Biochemist: The target is a phycobilisome protein from Cyanophyceae. The site is largely helical, with leucines and aromatic rings interspersed with charged groups. How does a 64-residue minibinder cover that oily surface without stranding the charges away from water?

The target sequence is: MLKQLARLSVDVEGRYATDKELQFLEAYLESVKDRLSAYEKIRDNEEQIIHRWEAQKRSRNENLFELNGKDITEICRRDMTNMLRCSATFMLFDDLDRLQDGLLLWYKTIVKSFGYTKYAQINYLLIQDVIKLYLSAEEAALMLPVLQLDRAVLGAA

The starting binder is: MSRRSDESIRKLFRRFVEFLAELRELLKGESDDKREKAPEFIRKIYDFFFNSDDGKLLDDLFSF

Structure prediction before any mutation:
């Protein structure tokens, strides 16, 4: 949103905006009710979402919650909780550039340094499956692209 | 997330939507007044989100 607004401010000086140049603004305003509803559902169901995510991840492999003989369940819960909060917030503003530049590129270095890149692929796959249980189809269509960005950045070699 | 962070995020979102709705009306108007106001209004939206204390609160979410 903000990057597109910045471009628009330069491009419309001394002229009218075209319908094509305004399309992103109309699309965003049409989505506002669904974005707010999705954000509030994720906020209100956060504990259940994280619990279901943990259960699904554990059913795949108990070892996904172990690092060097240590149980890392609490760290995994904390980090996914924080990522879910950030992802929902930047879905609300449709500002994936700020999410990527402010968090994902930094957090990727942490994930990579612990050898968790493979696990990030499964983490951000499973959270998409879980989130669908709490959202309408329209709401999921707004949230899933953000979680797919999380997966693409954090799961890259 | 704290109750204060959620309240601040939702307040910021309402302001964002209000600014964008007003911008849409300015850009659809037929007068020279619309043309003069729209670039200034876009700059106000941008300044609010990049340079104000309220807009910078979003960066606080990046601390784990």
């Amino acid at each position: 949103m903000l990057k597109q607004l910045a471009r628009l401010s330069v491009d419309v000086e001394g002229r009218y905006a075209t319908d094509k140049e305004l399309q992103f603004l109309e699309a965003y305003l049409e989505s506002v009710k669904d974005r707010l509803s999705a954000y509030e559902k994720i906020r209100d169901n956060e504990e259940q979402i994280i619990h279901r995510w943990e259960a699904q991840k554990r059913s795949r492999n108990e070892n996904l919650f172990e690092l060097n003989g240590k149980d890392i369940t609490e760290i995994c819960r904390r980090d996914m909780t924080n990522m879910l909060r950030c992802s929902a917030t930047f879905m609300l503003f449709d500002d994936l550039d700020r999410l990527q530049d402010g968090l994902l590129l930094w957090y990727k270095t942490i994930v990579k340094s612990f050898g968790y890149t493979k696990y990030a692929q499964i983490n951000y796959l499973l959270i998409q499956d879980v989130i669908k249980l709490y959202l309408s189809a329209e709401e999921a269509a707004l949230m899933l692209p953000v979680l797919q960005l999380d997966r693409a950045v954090l799961g890259a070699a | 997330m704290s109750r204060r962070s959620d309240e601040s995020i939702r307040k910021l979102f309402r302001r964002f939507v209000e600014f964008l709705a007003e911008l849409r009306e300015l850009l659809k108007g037929e007068s020279d007044d619309k043309r003069e106001k729209a670039p200034e209004f876009i700059r106000k939206i941008y300044d609010f989100f990049f340079n104000s204390d309220d807009g910078k609160l979003l960066d606080d979410l990046f601390s784990f």

Structural biologist: The structures here are computed, and every effect on binding is a judgement drawn from a model's rating of the interface, not a measurement. Each trial mutates the best binder so far, which we call the reference.

Biochemist: What does glutamate 30 to glycine do?

Structural biologist: The predicted effect is neutral, so the reference stays. This loop glutamate has no steady partner, and glycine only grazes target Tyr16.

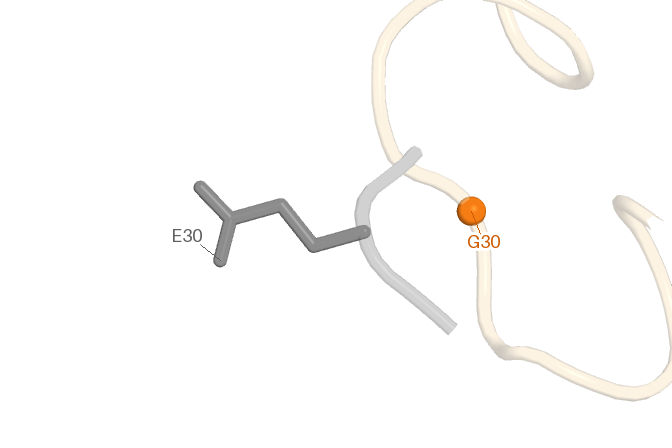
Glutamate 30 to glycine, with the old binder laid onto the new pose, the old side chain gray, the new orange, and no target residue (blue in close-ups) near enough to draw. The close-ups each come from a single predicted structure, whose polar contacts are dashed; some don't hold up in repeat predictions, and the text doesn't count them.

Biochemist: And tyrosine 46 to phenylalanine, in the second helix?

Structural biologist: It is predicted to bind about as well, and is not kept. Tyrosine rests on target Ala6. Without the hydroxyl, the ring also reaches target Leu2 and Leu5, but binder Phe16 loses target Met1.

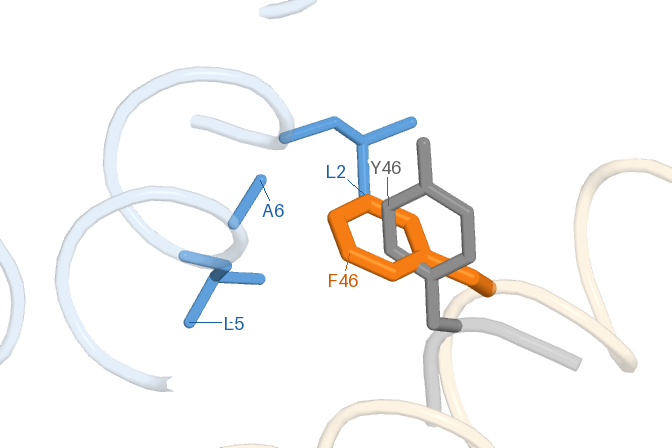
Tyrosine 46 to phenylalanine, with target Leu2, Leu5 and Ala6.

Biochemist: What about aspartate 6 to serine, leucine 20 to tyrosine and serine 31 to tryptophan?

Structural biologist: That trial badly underperforms in silico, with no reliable placement on the target. In the reference, Asp6 bonds to target Tyr39 and Arg43, Leu20 nestles among target Met1, Leu5, Leu25 and Tyr28, and Ser31 has no lasting contact. Lost polar bonds or a crowded pocket could be responsible, but the mutations are not separated.

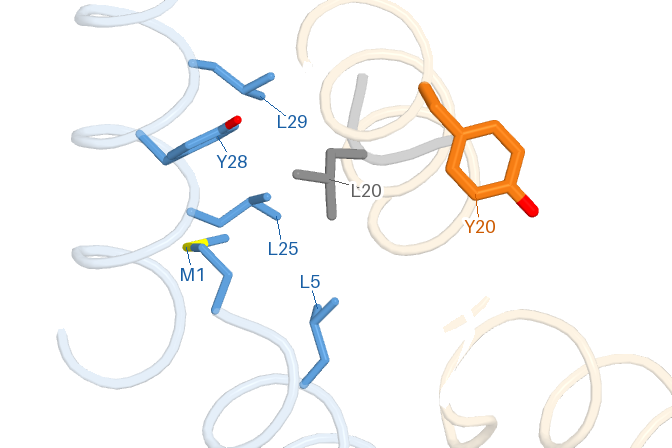
Leucine 20 to tyrosine, laid onto the earlier pose, with target Met1, Leu5, Leu25 and Tyr28.

Biochemist: Isoleucine 9 to valine, in the first helix?

Structural biologist: Expected affinity hardly moves, and isoleucine stays. Both branched side chains lie against target Tyr39 and Thr89, so the extra carbon seems dispensable.

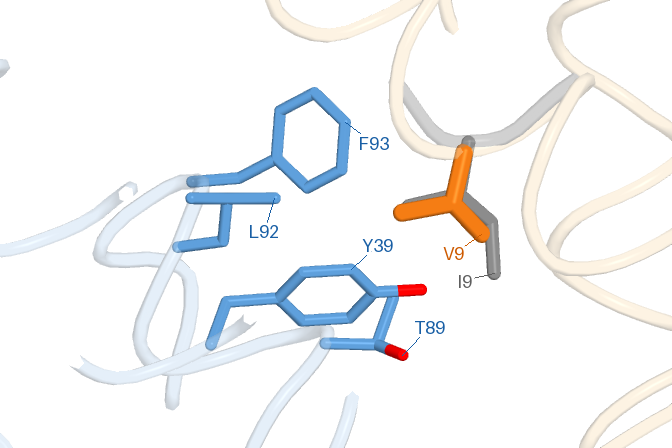
Isoleucine 9 to valine, with target Tyr39, Thr89, Leu92 and Phe93.

Biochemist: Aspartate 59 to glutamate, in the third?

Structural biologist: It ties in silico and is set aside. Either acid forms a salt bridge with target Arg98, which apparently accommodates both lengths.

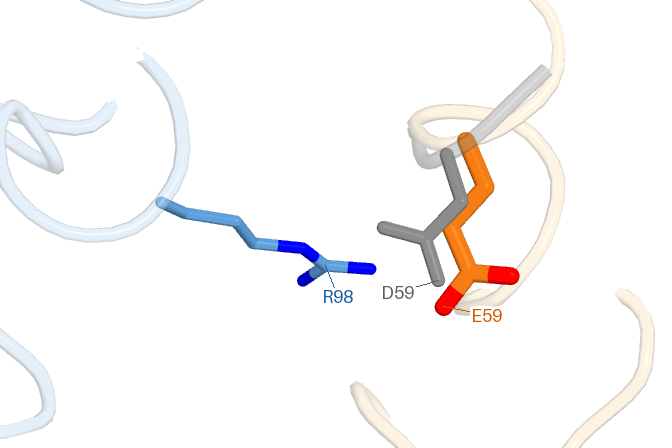
Aspartate 59 to glutamate, with target Arg98.

Biochemist: How does phenylalanine 50 to tyrosine fare?

Structural biologist: It is predicted to bind better and becomes the reference. This second-helix ring keeps its contact with target Leu2, now also leans on target Arg98, and hydrogen-bonds to target Asp95. Tyrosine plausibly suits a boundary between oily and charged surface, offering a ring to one and a hydroxyl to the other.

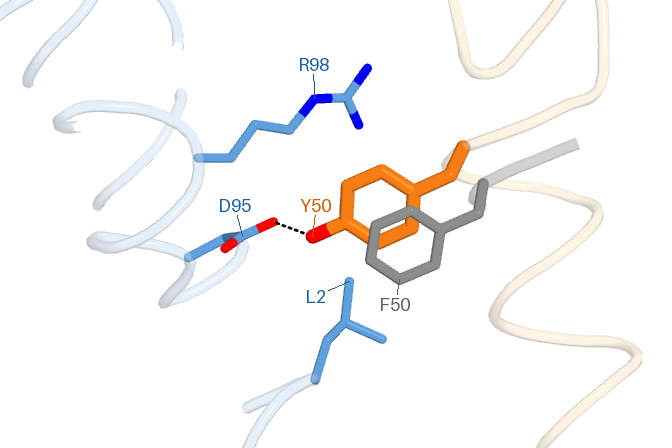
Phenylalanine 50 to tyrosine, with target Leu2, Asp95 and Arg98.

Biochemist: Isoleucine 9 to glutamate, glutamate 30 to phenylalanine and tyrosine 46 to lysine?

Structural biologist: The predicted effect is strongly negative, and no dependable complex emerges. The reference's Ile9 covers target Tyr39 and Thr89, and its Glu30 backbone bonds to target Tyr16. Its Tyr46 lies across target Leu2, Leu5 and Ala6, hydrogen-bonding to the backbone there. Burying charges at positions 9 and 46 is probably costly, though neither is tested alone.

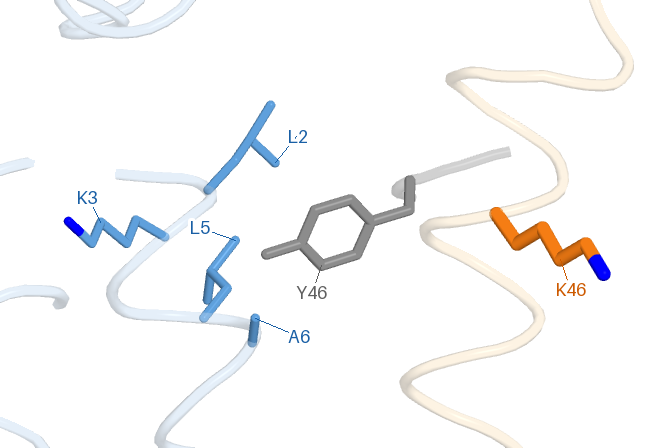
Tyrosine 46 to lysine, laid onto the earlier pose, with target Leu2, Lys3, Leu5 and Ala6.

Biochemist: Arginine 24 to leucine, phenylalanine 48 to leucine and phenylalanine 49 to methionine?

Structural biologist: Together they are expected to enhance affinity, and all three enter the reference. Leu24 gives up arginine's salt bridge to target Glu26, still touches target Leu25, Glu26 and Leu29, and adds Leu22. Met49 retains target Phe93 and a backbone hydrogen bond to Arg98 while gaining Leu2. Position 48 has no steady contact either way.

Fuller coverage of the target's leucines is a reasonable explanation, but no single mutation can claim the credit. Binder Tyr50 also loses its bond to target Asp95, so that bond appears not to be essential.

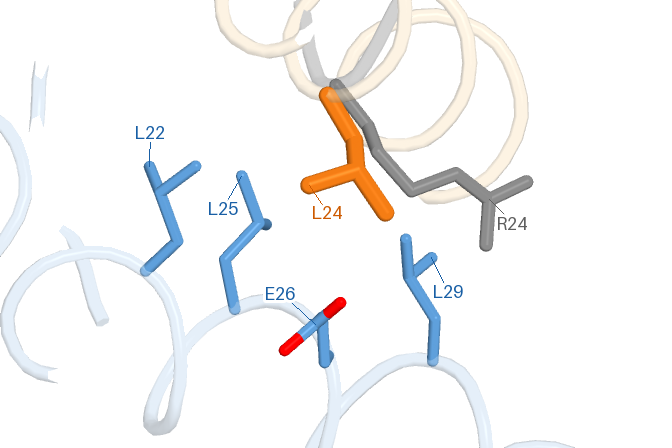
Arginine 24 to leucine, with target Leu22, Leu25, Glu26 and Leu29.

Biochemist: What comes of alanine 21 to lysine, glutamate 30 to glycine and phenylalanine 62 to methionine?

Structural biologist: Predicted binding is much the same, so the reference holds. Position 21 still meets target Leu29, and position 30 still brushes target Tyr16. Methionine, flexible and nonpolar, reproduces the ring's contacts with target Phe90, Arg98, Gly102 and Leu103.

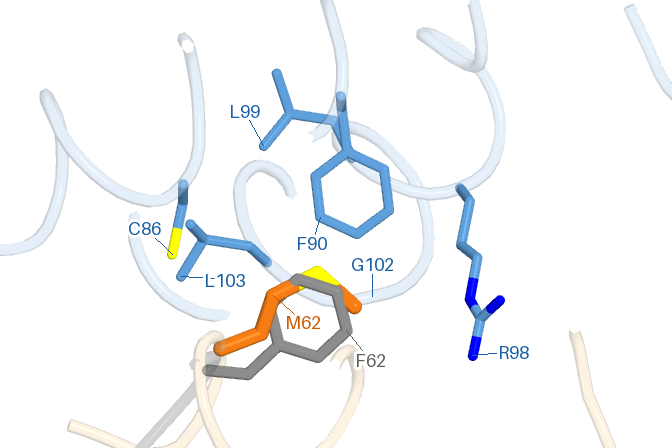
Phenylalanine 62 to methionine, with target Phe90, Arg98, Gly102 and Leu103.

Biochemist: Suppose alanine 21 to lysine and phenylalanine 62 to methionine come with phenylalanine 64 to glutamine.

Structural biologist: The predicted effect is again neutral, and nothing is kept. Positions 21 and 62 hold their contacts. The terminal Phe64 spans target Asp79, Asn82, Met83, Leu103 and Tyr107, whereas glutamine just skims Asn82. Binder Leu61 picks up target Cys86, but the contacts do not really explain why the loss costs so little.

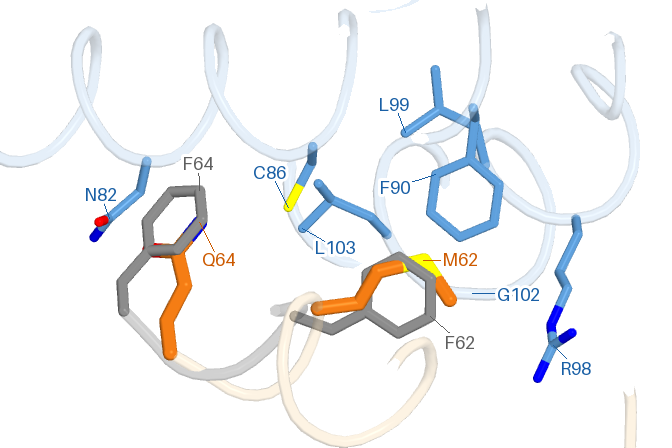
Phenylalanine 62 to methionine and phenylalanine 64 to glutamine, with target Asn82, Cys86, Phe90 and Leu103.

Biochemist: And glutamate 30 to lysine, phenylalanine 62 to isoleucine and phenylalanine 64 to glutamine?

Structural biologist: This variant is predicted to bind worse and is dropped. Lys30 makes a backbone hydrogen bond to target Tyr16, and Gln64 again sheds most of the ring's contacts. Ile62 keeps target Phe90, Gly102 and Leu103 but misses Arg98. A shorter, branched side chain may lack the reach of phenylalanine or methionine, although Lys30 could contribute too.

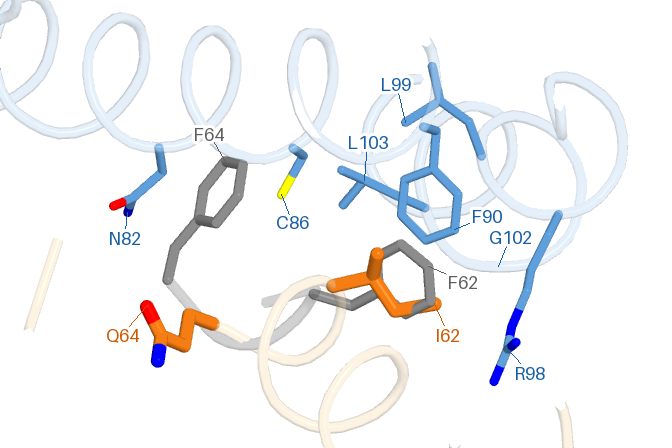
Phenylalanine 62 to isoleucine and phenylalanine 64 to glutamine, with target Asn82, Phe90, Arg98 and Leu103.

Biochemist: Aspartate 6 to glutamate, arginine 10 to alanine and leucine 23 to proline?

Structural biologist: They are expected to reduce affinity sharply, and the binder's position becomes uncertain. In the reference, Asp6 pairs with target Arg43, Arg10 lies on target Tyr39, and Leu23 meets target Leu25. Proline lacks the amide hydrogen that a helix needs, so distortion of the first helix is a likely but unproven cause.

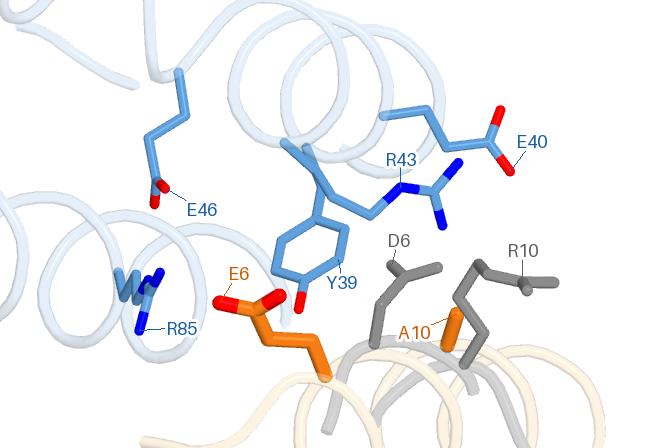
Aspartate 6 to glutamate and arginine 10 to alanine, with target Tyr39, Glu40 and Arg43.

Biochemist: Methionine 1 to arginine, valine 17 to isoleucine and leucine 27 to alanine?

Structural biologist: The trial matches the reference in silico without replacing it. Arg1 loses methionine's contact with target Arg85, while Ile17 stays on target Val32. Ala27 lets go of target Leu8, keeps Leu22 and gains a backbone-to-backbone hydrogen bond with target Ala17. Gains and losses may cancel.

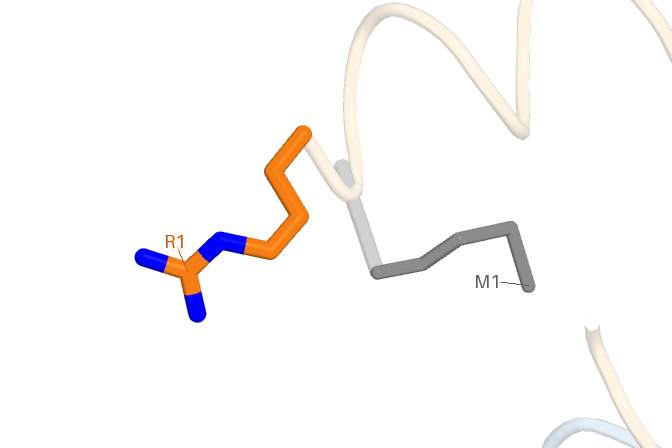
Methionine 1 to arginine, with the old binder laid onto the new pose and no target residue near enough to draw.

Biochemist: What about phenylalanine 13 to glutamate?

Structural biologist: It is predicted to bind far worse, with no trustworthy bound arrangement. The first-helix ring sits among target Val32, Leu36, Leu92 and Phe93, and here a single mutation is responsible. A carboxylate would presumably fill that pocket poorly and shed its water with no countercharge to compensate.

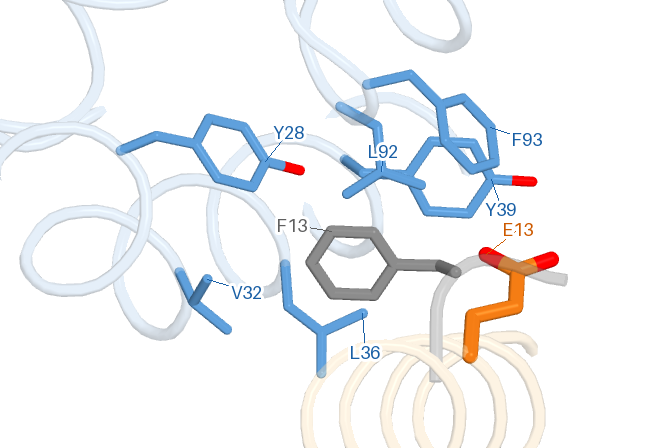
Phenylalanine 13 to glutamate, laid onto the earlier pose, with target Val32, Leu36, Leu92 and Phe93.

Biochemist: Alanine 21 to lysine on its own?

Structural biologist: No real change in affinity is expected, so alanine remains. Both touch target Leu29, and lysine can probably leave its charged tip in water.

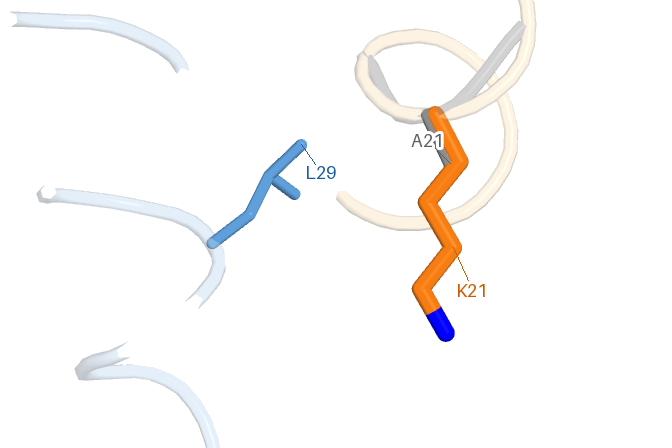
Alanine 21 to lysine, with target Leu29.

Biochemist: Arginine 14 to glutamate?

Structural biologist: The predicted effect is negligible, and arginine stays. Neither residue steadily engages the target, which may be why reversing the charge is tolerated, even though binder Arg10 slips off target Tyr39.

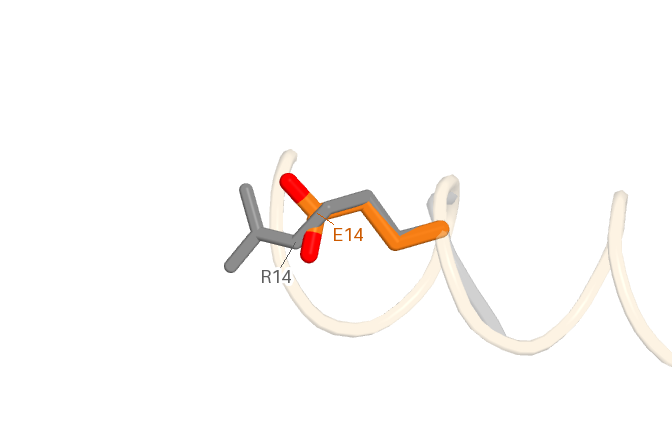
Arginine 14 to glutamate, with no target residue near enough to draw.

Biochemist: Leucine 20 to valine?

Structural biologist: It performs comparably in silico and is not adopted. Valine keeps target Met1 and trades target Leu5, Leu25 and Tyr28 for Leu29. The pocket seems to accept a smaller nonpolar residue. Whether it accepts a larger one is unresolved, since tyrosine appears only alongside other mutations.

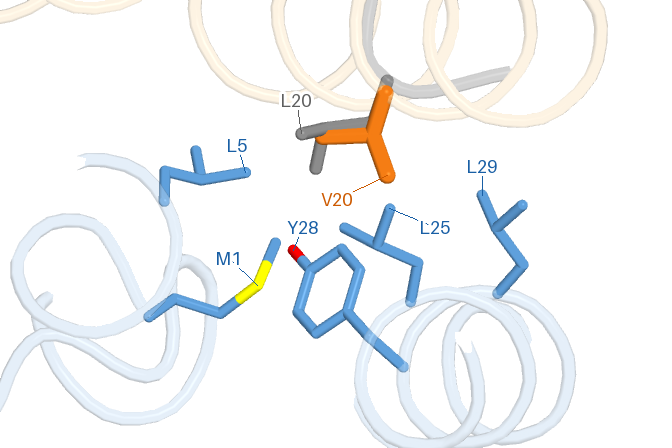
Leucine 20 to valine, with target Met1, Leu5, Leu25, Tyr28 and Leu29.

Biochemist: Arginine 14 to glutamate with phenylalanine 62 to methionine and phenylalanine 64 to glutamine?

Structural biologist: Predicted binding is level, leaving the reference in place. Glu14 has no steady partner, Met62 preserves the ring's contacts, including target Arg98, and Gln64 scarcely reaches target Asn82. This again suggests that the terminal ring is optional.

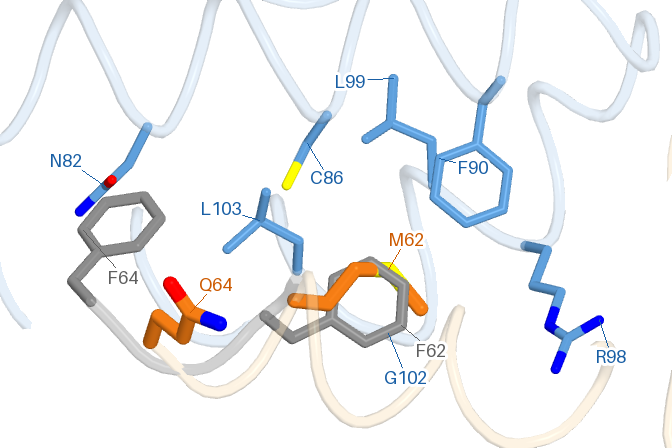
Phenylalanine 62 to methionine and phenylalanine 64 to glutamine, with target Asn82, Phe90, Arg98 and Leu103.

Biochemist: Which design comes out best overall?

Structural biologist: The one carrying phenylalanine 50 to tyrosine, arginine 24 to leucine, phenylalanine 48 to leucine and phenylalanine 49 to methionine. It is predicted to bind far better than the start, with a confidently modelled interface.

Its sequence is: MSRRSDESIRKLFRRFVEFLAELLELLKGESDDKREKAPEFIRKIYDLMYNSDDGKLLDDLFSF

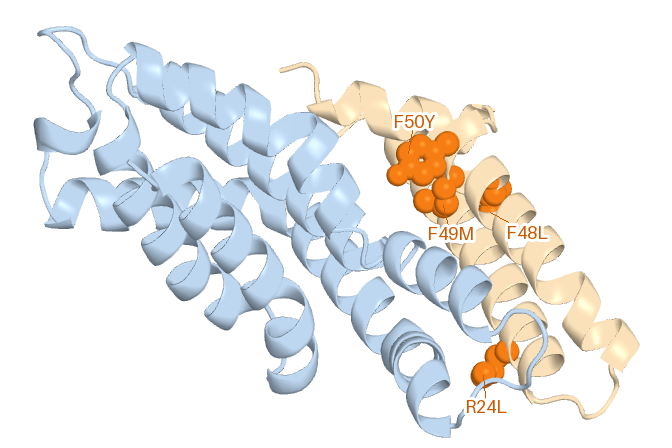
The whole final complex, with the target pale blue, the binder pale orange and the side chains that differ from the start as orange spheres.

Biochemist: So what does this target want from a binder?

Structural biologist: The predictions favor a nonpolar face on the binder's first helix, with Phe13 in its pocket and aliphatic residues at 9 and 20, where valine also serves. They favor Tyr50 where target Leu2 meets Asp95 and Arg98. Binder Leu24 and Met49 against the target's leucines are supported as a package with Leu48. On the third helix, either acid at 59 pairs with target Arg98, and phenylalanine or methionine suits 62.

Binder positions 14, 21, 30 and 64 look more forgiving. The clearest thing to avoid is a carboxylate at 13. With less certainty, because they come with other mutations, the predictions also disfavor charges at 9 and 46, tyrosine at 20, replacing Asp6, isoleucine at 62 and proline within the first helix.